A phenylalanine on a helix, ringed by side chains from both antibody chains, is the most distinctive residue of this site. The target is a RelE/ParE family plasmid stabilization system protein from Capnocytophaga, and the binder is an antibody Fv. All structures and binding effects described here are computed, not measured.

Target sequence: MKIKWTFEAKMSYYDTLDYWYEHNGSYEYSLKIMEATKEVESKISENPYLSSKYSKKLNLFKIFFLKGKFVLYYKVLIQENTIEIYSFRSTKQKPIFM

Starting Fv: VH: QVQLVQSGAEVKKPGSSVKVSCKASGYITPFNIRSWVRQAPGQGLEYLGYIVLIEGEANYNDKFKGRVTITADKSTSTAYMELSSLRSEDTAVYYCARFGGNGDSKNPEVWGQGTMVTVSS VL: DVVMTQSPLSLPVTLGQPASISCRSSQSLDAGEGSDYLYWFQQRPGQSPRRLIYKASNRDSGVPDRFSGSGSGTDFTLKISRVEAEDVGVYYCMQILYVPLTFGQGTKLEIK

Backbone model:
Amino acid sequence: MKIKWTFEAKMSYYDTLDYWYEHNGSYEYSLKIMEATKEVESKISENPYLSSKYSKKLNLFKIFFLKGKFVLYYKVLIQENTIEIYSFRSTKQKPIFM
Amino acid sequence: QVQLVQSGAEVKKPGSSVKVSCKASGYITPFNIRSWVRQAPGQGLEYLGYIVLIEGEANYNDKFKGRVTITADKSTSTAYMELSSLRSEDTAVYYCARFGGNGDSKNPEVWGQGTMVTVSS
Amino acid sequence: DVVMTQSPLSLPVTLGQPASISCRSSQSLDAGEGSDYLYWFQQRPGQSPRRLIYKASNRDSGVPDRFSGSGSGTDFTLKISRVEAEDVGVYYCMQILYVPLTFGQGTKLEIK
């Protein structure tokens, strides 16, 4: 299935990468987040239902990755053969370090 | 703090092309999205597209696809917008911008000063 | 594309009186997170745009509290409780959820 991001989700994703680049003084962790996100995109592209949970409150699927530090929220648009990523977030329950 | 500094005003003939530069100063990161917006005299704002500097892949408003090329040089934190086959209707101020997150973010919204492009015979 | 429609397009206001600007989107801007991805911008004469409101109702840092945003889904409002001389300019709503990003036509605020 094709992956498509809302603009807000892309902005959140790159703002997170930017935050870690600024915080660490290096892009190594930001690149690690990028690699993990691309792996998740590939996984949900092949099977959007296998490793994810559905949030009825949000009407979105969600998948946690990188030791539970990040989450993607998405919809599956079957008629368009498209997964639309609505949100990229860090889990706010703990500081995002490492 | 971040400033976006754009190249100077240009006067162009119909059928030619223009390339506007947008350089970030005081804050260098390859991960920011750099957007392009234009405003014709006395008119509203119109979105052209964006690029993420580190990836180099641009996304365009379909209205301008085929005439707009957005590129970046991540080593200088500079984005470029090139508009080809210029017409008089392309006369506008061209802005680059970084749309920030929340209002207390370390990534505030910032706009360039604008570049006036005049297309006339 | 998401069409953003502002009303009114011209807004003459007496100094010290309230002003209200409406923005309607052709699609819901609620992404299912309880947030509406709608920004409000101010453009003073001869200046670049400046964001006033993010996510429909949140004031940006340094924006006076006489500015407030409200609404959800497809209908949004910017209010100025007491218009001051420095508020002269054009106000735009913008949706930031779908590509391409789209703006309302603008509302020109002038002092009578």

Binder residues carry HC (heavy chain) or LC (light chain) and are numbered sequentially along each chain; unprefixed residues are the target's. At the start, that phenylalanine, F7, lies against HC I33, HC Y50, HC F99, LC I96 and LC L101. CDR-H1 follows the helix toward D18 and Y21, while CDR-L3 makes backbone hydrogen bonds with F7 and E8.

The first design combines HC N107Q with LC I96M, and predicted binding is essentially unchanged. The longer CDR-H3 amide reaches D18 for a hydrogen bond. In CDR-L3, methionine keeps contact with F7 but gives up M11 and the backbone bond to E8, so gain and loss may cancel.

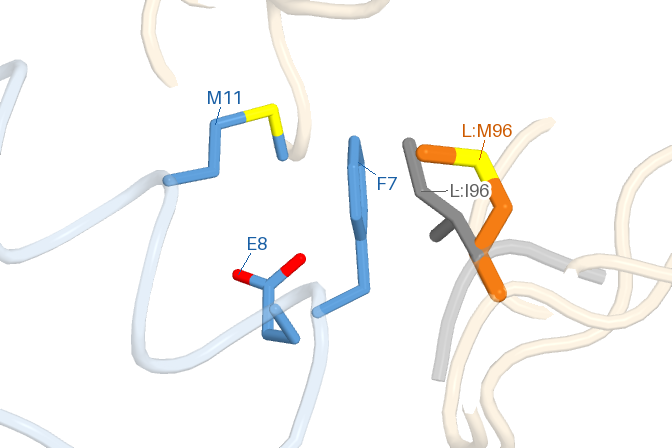
LC I96M beside target F7, E8 and M11, with the old side chain gray, the new one orange and target residues blue. Each close-up shows one of several predicted models, with close polar atoms joined by dashes; the text follows the consensus of the predictions, so the two can differ.

HC N32G with LC L101I also computes level with the start. Isoleucine rests on F7 as leucine does. The CDR-H1 glycine only grazes D18, and new salt bridges from HC E57 to K10 and HC R98 to D18 bring no net benefit.

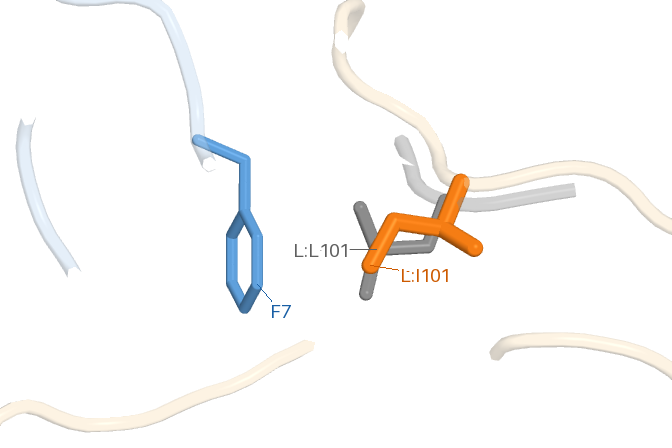
LC L101I next to target F7.

Pairing HC F99W with LC L97I has a neutral predicted effect. Both changes preserve side-chain character and contacts: tryptophan sits against F7, and isoleucine retains T6 and the backbone bond to F7. Nearby, LC I96 slips off F7 and M11.

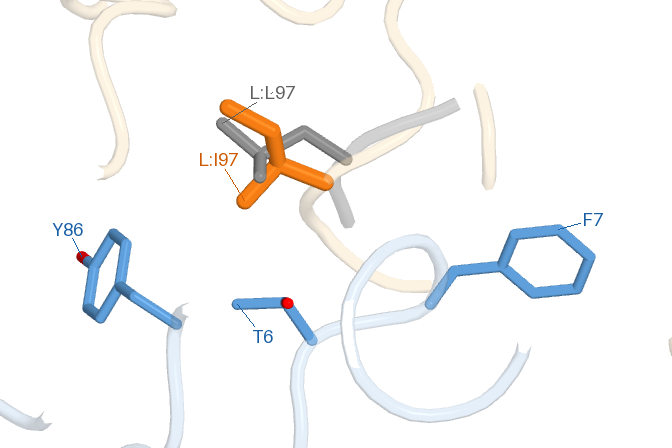
LC L97I with target T6, F7 and Y86.

With HC T29S and HC G100R, predicted affinity increases greatly. Serine keeps threonine's hydrogen bond to D18 and its contact with Y21. In CDR-H3, where glycine hardly reaches the target, arginine forms a salt bridge with D15; HC Y50 and HC E57 also engage K10. The new charge pair at D15 is a plausible cause, though neither change is tested alone. Both carry forward as the current lead.

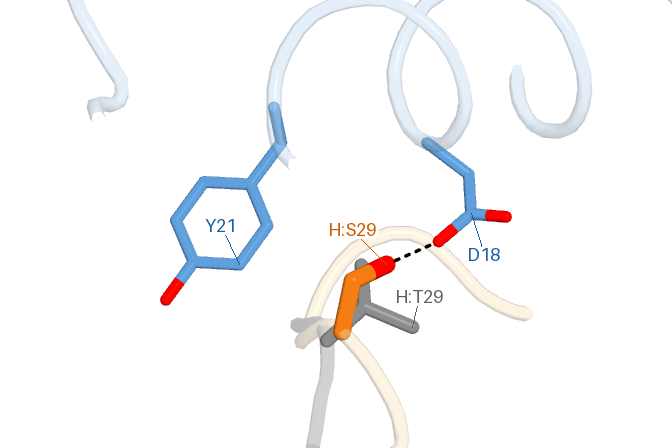
HC T29S alongside target D18 and Y21.

HC V52Q plus LC L97G comes out far behind the current lead in the prediction. Glutamine still meets Y14, but puts a polar group in place of a hydrophobic one. Glycine loses the packing against T6 and the backbone bond to F7, perhaps because it makes CDR-L3 more flexible.

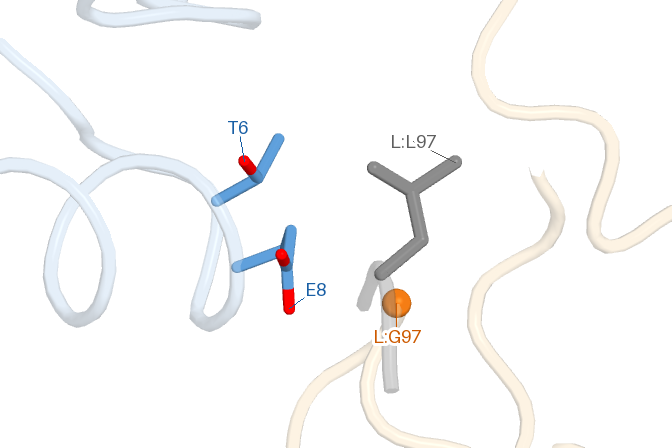
LC L97G near target T6 and E8.

The combination of HC F99I and HC R100I is computed to be strongly unfavorable. The aromatic contact with F7 and the salt bridge to D15 both disappear, and the isoleucines merely brush the helix. Short, branched hydrophobic side chains seem to lack the reach and charge useful here.

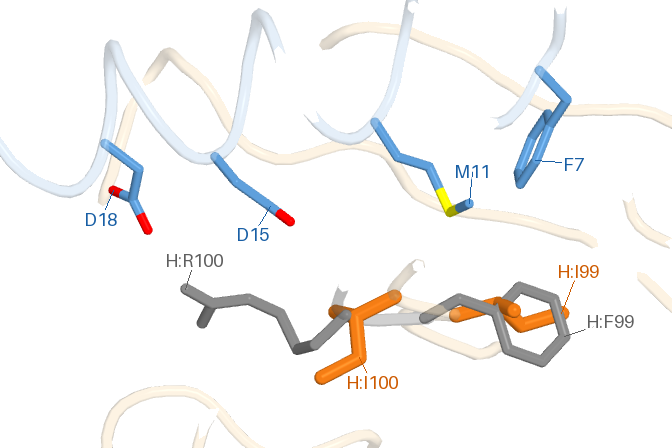
HC R100I and HC F99I with target F7, M11, D15 and D18.

For HC R100A with LC I96T, the predicted effect is negative. Alanine cannot pair with D15. Threonine hydrogen-bonds to E8 but abandons isoleucine's hydrophobic contacts with F7 and M11, and LC L97 loses its backbone bond to F7. Either change could account for the decline.

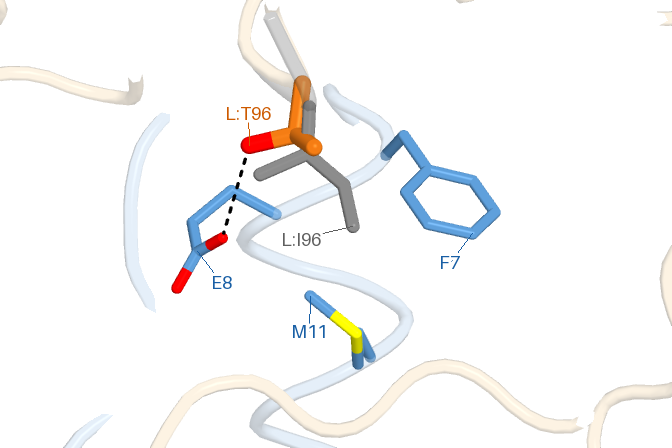
LC I96T among target F7, E8 and M11.

HC S29W and HC F31H together make predicted binding weaker. Tryptophan lies against D18 without serine's hydrogen bond. Histidine supplies its own bond to D18, yet lacks phenylalanine's contact with S30. Neither new residue holds Y21, which suggests that covering this aromatic ring matters.

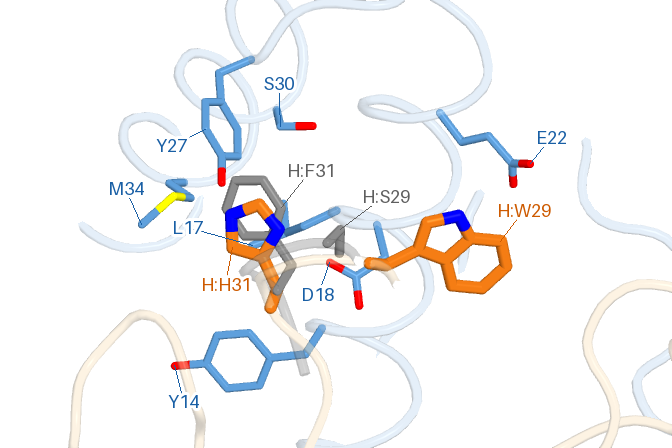
HC F31H and HC S29W with target Y14, L17, D18, E22, Y27, S30 and M34.

When HC Y50D accompanies HC F99N, predicted affinity decreases. Aspartate gains a salt bridge to K10, but HC E57 loses its own. Both new residues still touch F7, although small polar groups probably shelter its ring less well than the aromatics they replace.

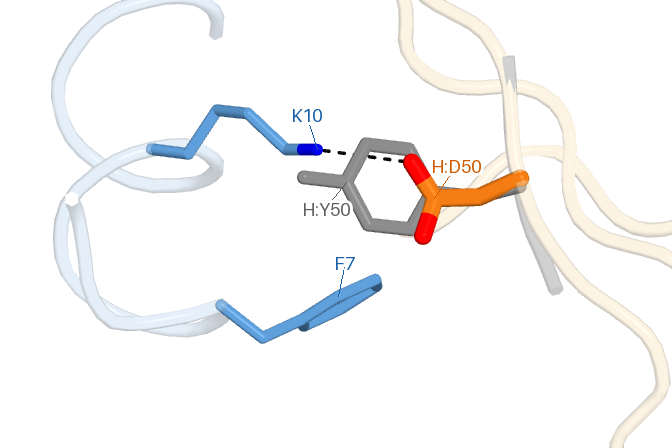
HC Y50D beside target F7 and K10.

LC E33W with LC V99M comes out about even in the prediction. Tryptophan trades glutamate's hydrogen bond to S87 and salt bridge to R89 for a hydrophobic patch of target L58, L60, Y86 and I96. Methionine, like valine, contacts F7. This edge of the site appears to accept either polar or hydrophobic partners.

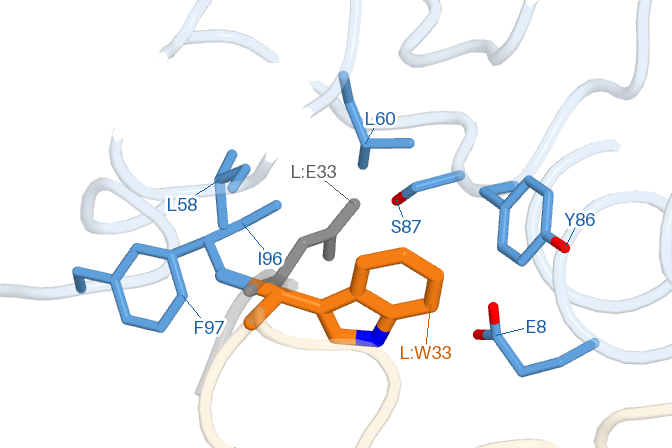
LC E33W with target residues including L58, L60, Y86, S87 and I96.

A design carrying HC N32Q and HC E109S is computed to be favorable. Neither position makes lasting contact with the target, before or after. Elsewhere, HC R98 gains salt bridges to D15 and D18, and HC K106 gains one to E22, while HC F99 leaves F7. Removing a negative charge may free the basic CDR-H3 residues to face the acidic helix, but the two changes cannot be separated. Both join the current lead.

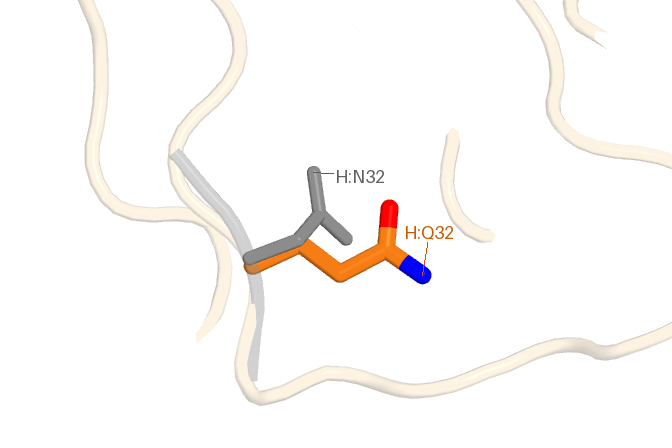
HC N32Q, with no target residue near enough to be drawn.

HC E55Y with LC L101V makes predicted binding much weaker. Tyrosine lies against Y14 and M34 but lacks glutamate's hydrogen bond to Y14, and the smaller valine still reaches F7. HC Y27 also loses its bond to the D18 backbone, and HC R98 its bridge to D15. These polar losses may outweigh the added packing.

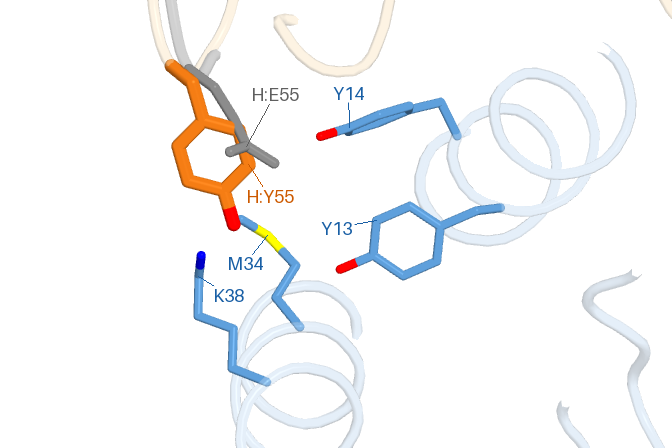
HC E55Y amid target Y13, Y14, M34 and K38.

Introducing HC G101S and HC K106V leaves predicted affinity about where it is. Serine keeps the backbone bond to D15, adds a side-chain bond to it, and contacts M11 and S12. Valine forfeits lysine's salt bridge to E22, possibly offsetting those gains.

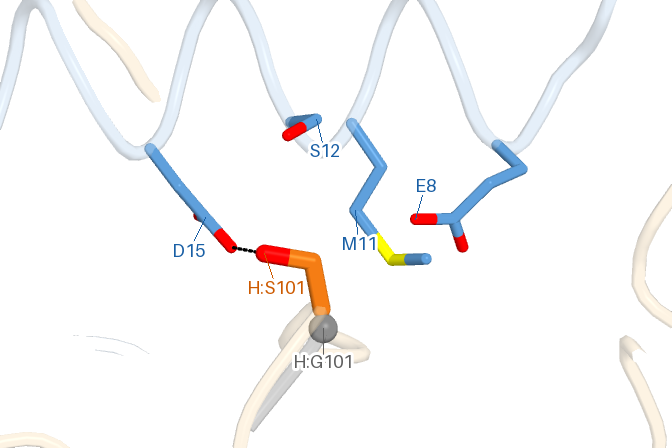
HC G101S near target E8, M11, S12 and D15.

The predicted effect of HC I33R with LC Y37N is sharply negative. Isoleucine fits among F7, K10, M11 and Y14, whereas arginine holds only M11 and Y14, and its charge may sit poorly beside K10. Asparagine maintains tyrosine's contact with E8. Farther off, HC R98 loses its salt bridges.

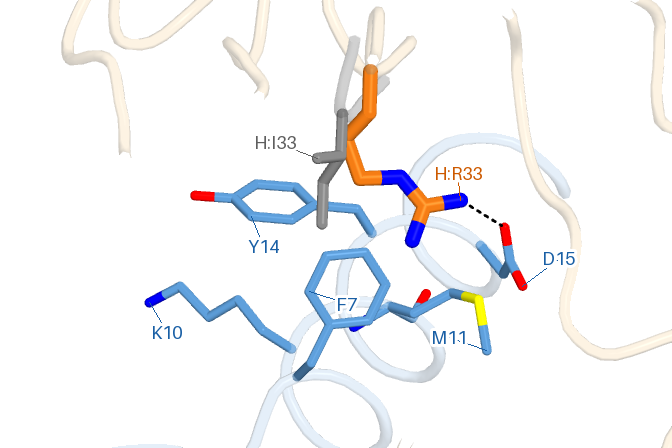
HC I33R with target F7, K10, M11, Y14 and D15.

HC I33M together with LC S35Y is computed to be neutral. Methionine reproduces isoleucine's contacts, consistent with a pocket that accepts uncharged, hydrophobic side chains. The CDR-L1 position stays peripheral, skimming target I96 as serine and R89 as tyrosine.

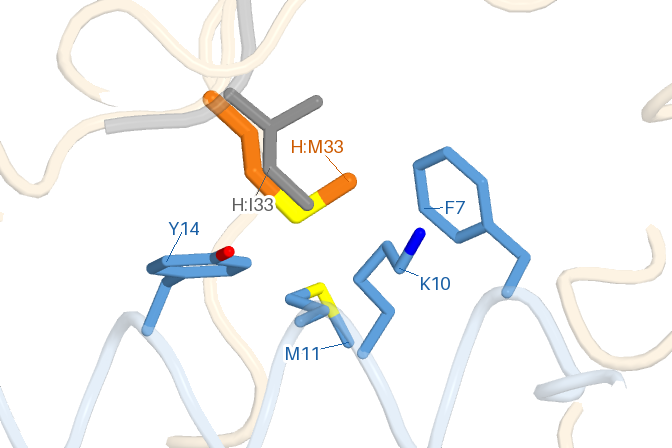
HC I33M among target F7, K10, M11 and Y14.

Combined with LC G32E, HC I33R comes out far behind in the prediction. Glutamate adds a hydrogen bond to S87. Arginine keeps F7 this time but again loses K10, and HC R98 parts from D15. Two large declines with different partner changes point to the arginine as the likely cause, without isolating it.

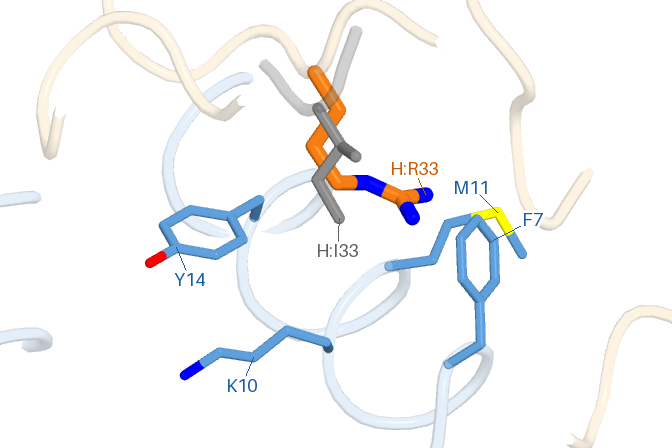
HC I33R beside target F7, K10, M11 and Y14.

The best design overall carries HC T29S, HC N32Q, HC G100R and HC E109S, with the light chain unchanged. Its predicted binding is far stronger than that of the starting Fv, and its interface is modelled with confidence.

Final Fv: VH: QVQLVQSGAEVKKPGSSVKVSCKASGYISPFQIRSWVRQAPGQGLEYLGYIVLIEGEANYNDKFKGRVTITADKSTSTAYMELSSLRSEDTAVYYCARFRGNGDSKNPSVWGQGTMVTVSS VL: DVVMTQSPLSLPVTLGQPASISCRSSQSLDAGEGSDYLYWFQQRPGQSPRRLIYKASNRDSGVPDRFSGSGSGTDFTLKISRVEAEDVGVYYCMQILYVPLTFGQGTKLEIK

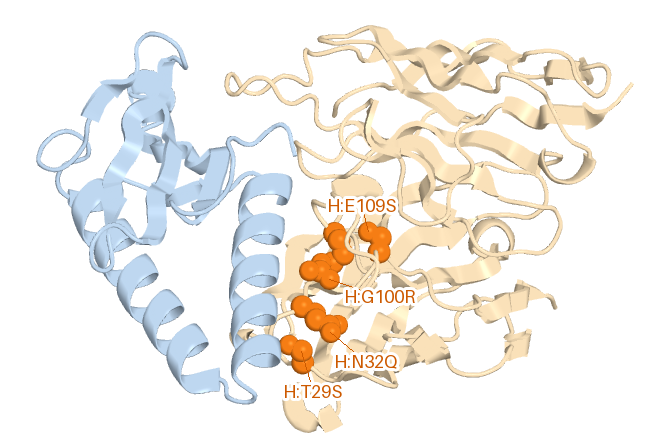
The whole final complex, with the target pale blue, the binder pale orange and side chains that differ from the start as orange spheres.

The predictions favor a binder that surrounds F7 with hydrophobic side chains and meets the acidic stripe of D15, D18 and E22 with positive charge. Around F7, that means isoleucine or methionine at HC 33, aromatics at HC 50 and HC 99, and a hydrophobic CDR-L3 that keeps its backbone bond to F7. Along the stripe, it means HC R100 and HC R98, perhaps helped by a neutral HC 109; HC K106 is replaceable, at least alongside HC G101S. Across the aromatic part of the helix, the favored designs keep a small hydroxyl residue at HC 29 for D18, HC F31 against Y21, and HC V52 and HC E55 at Y14. LC 33 and LC 35 appear tolerant.

Since every change is tested in a pair, the cautions are inferences. The predictions argue against arginine at HC 33, uncharged replacements for HC R100, glycine at LC 97, bulky aromatics at HC 29 or HC 55, and small polar residues around F7.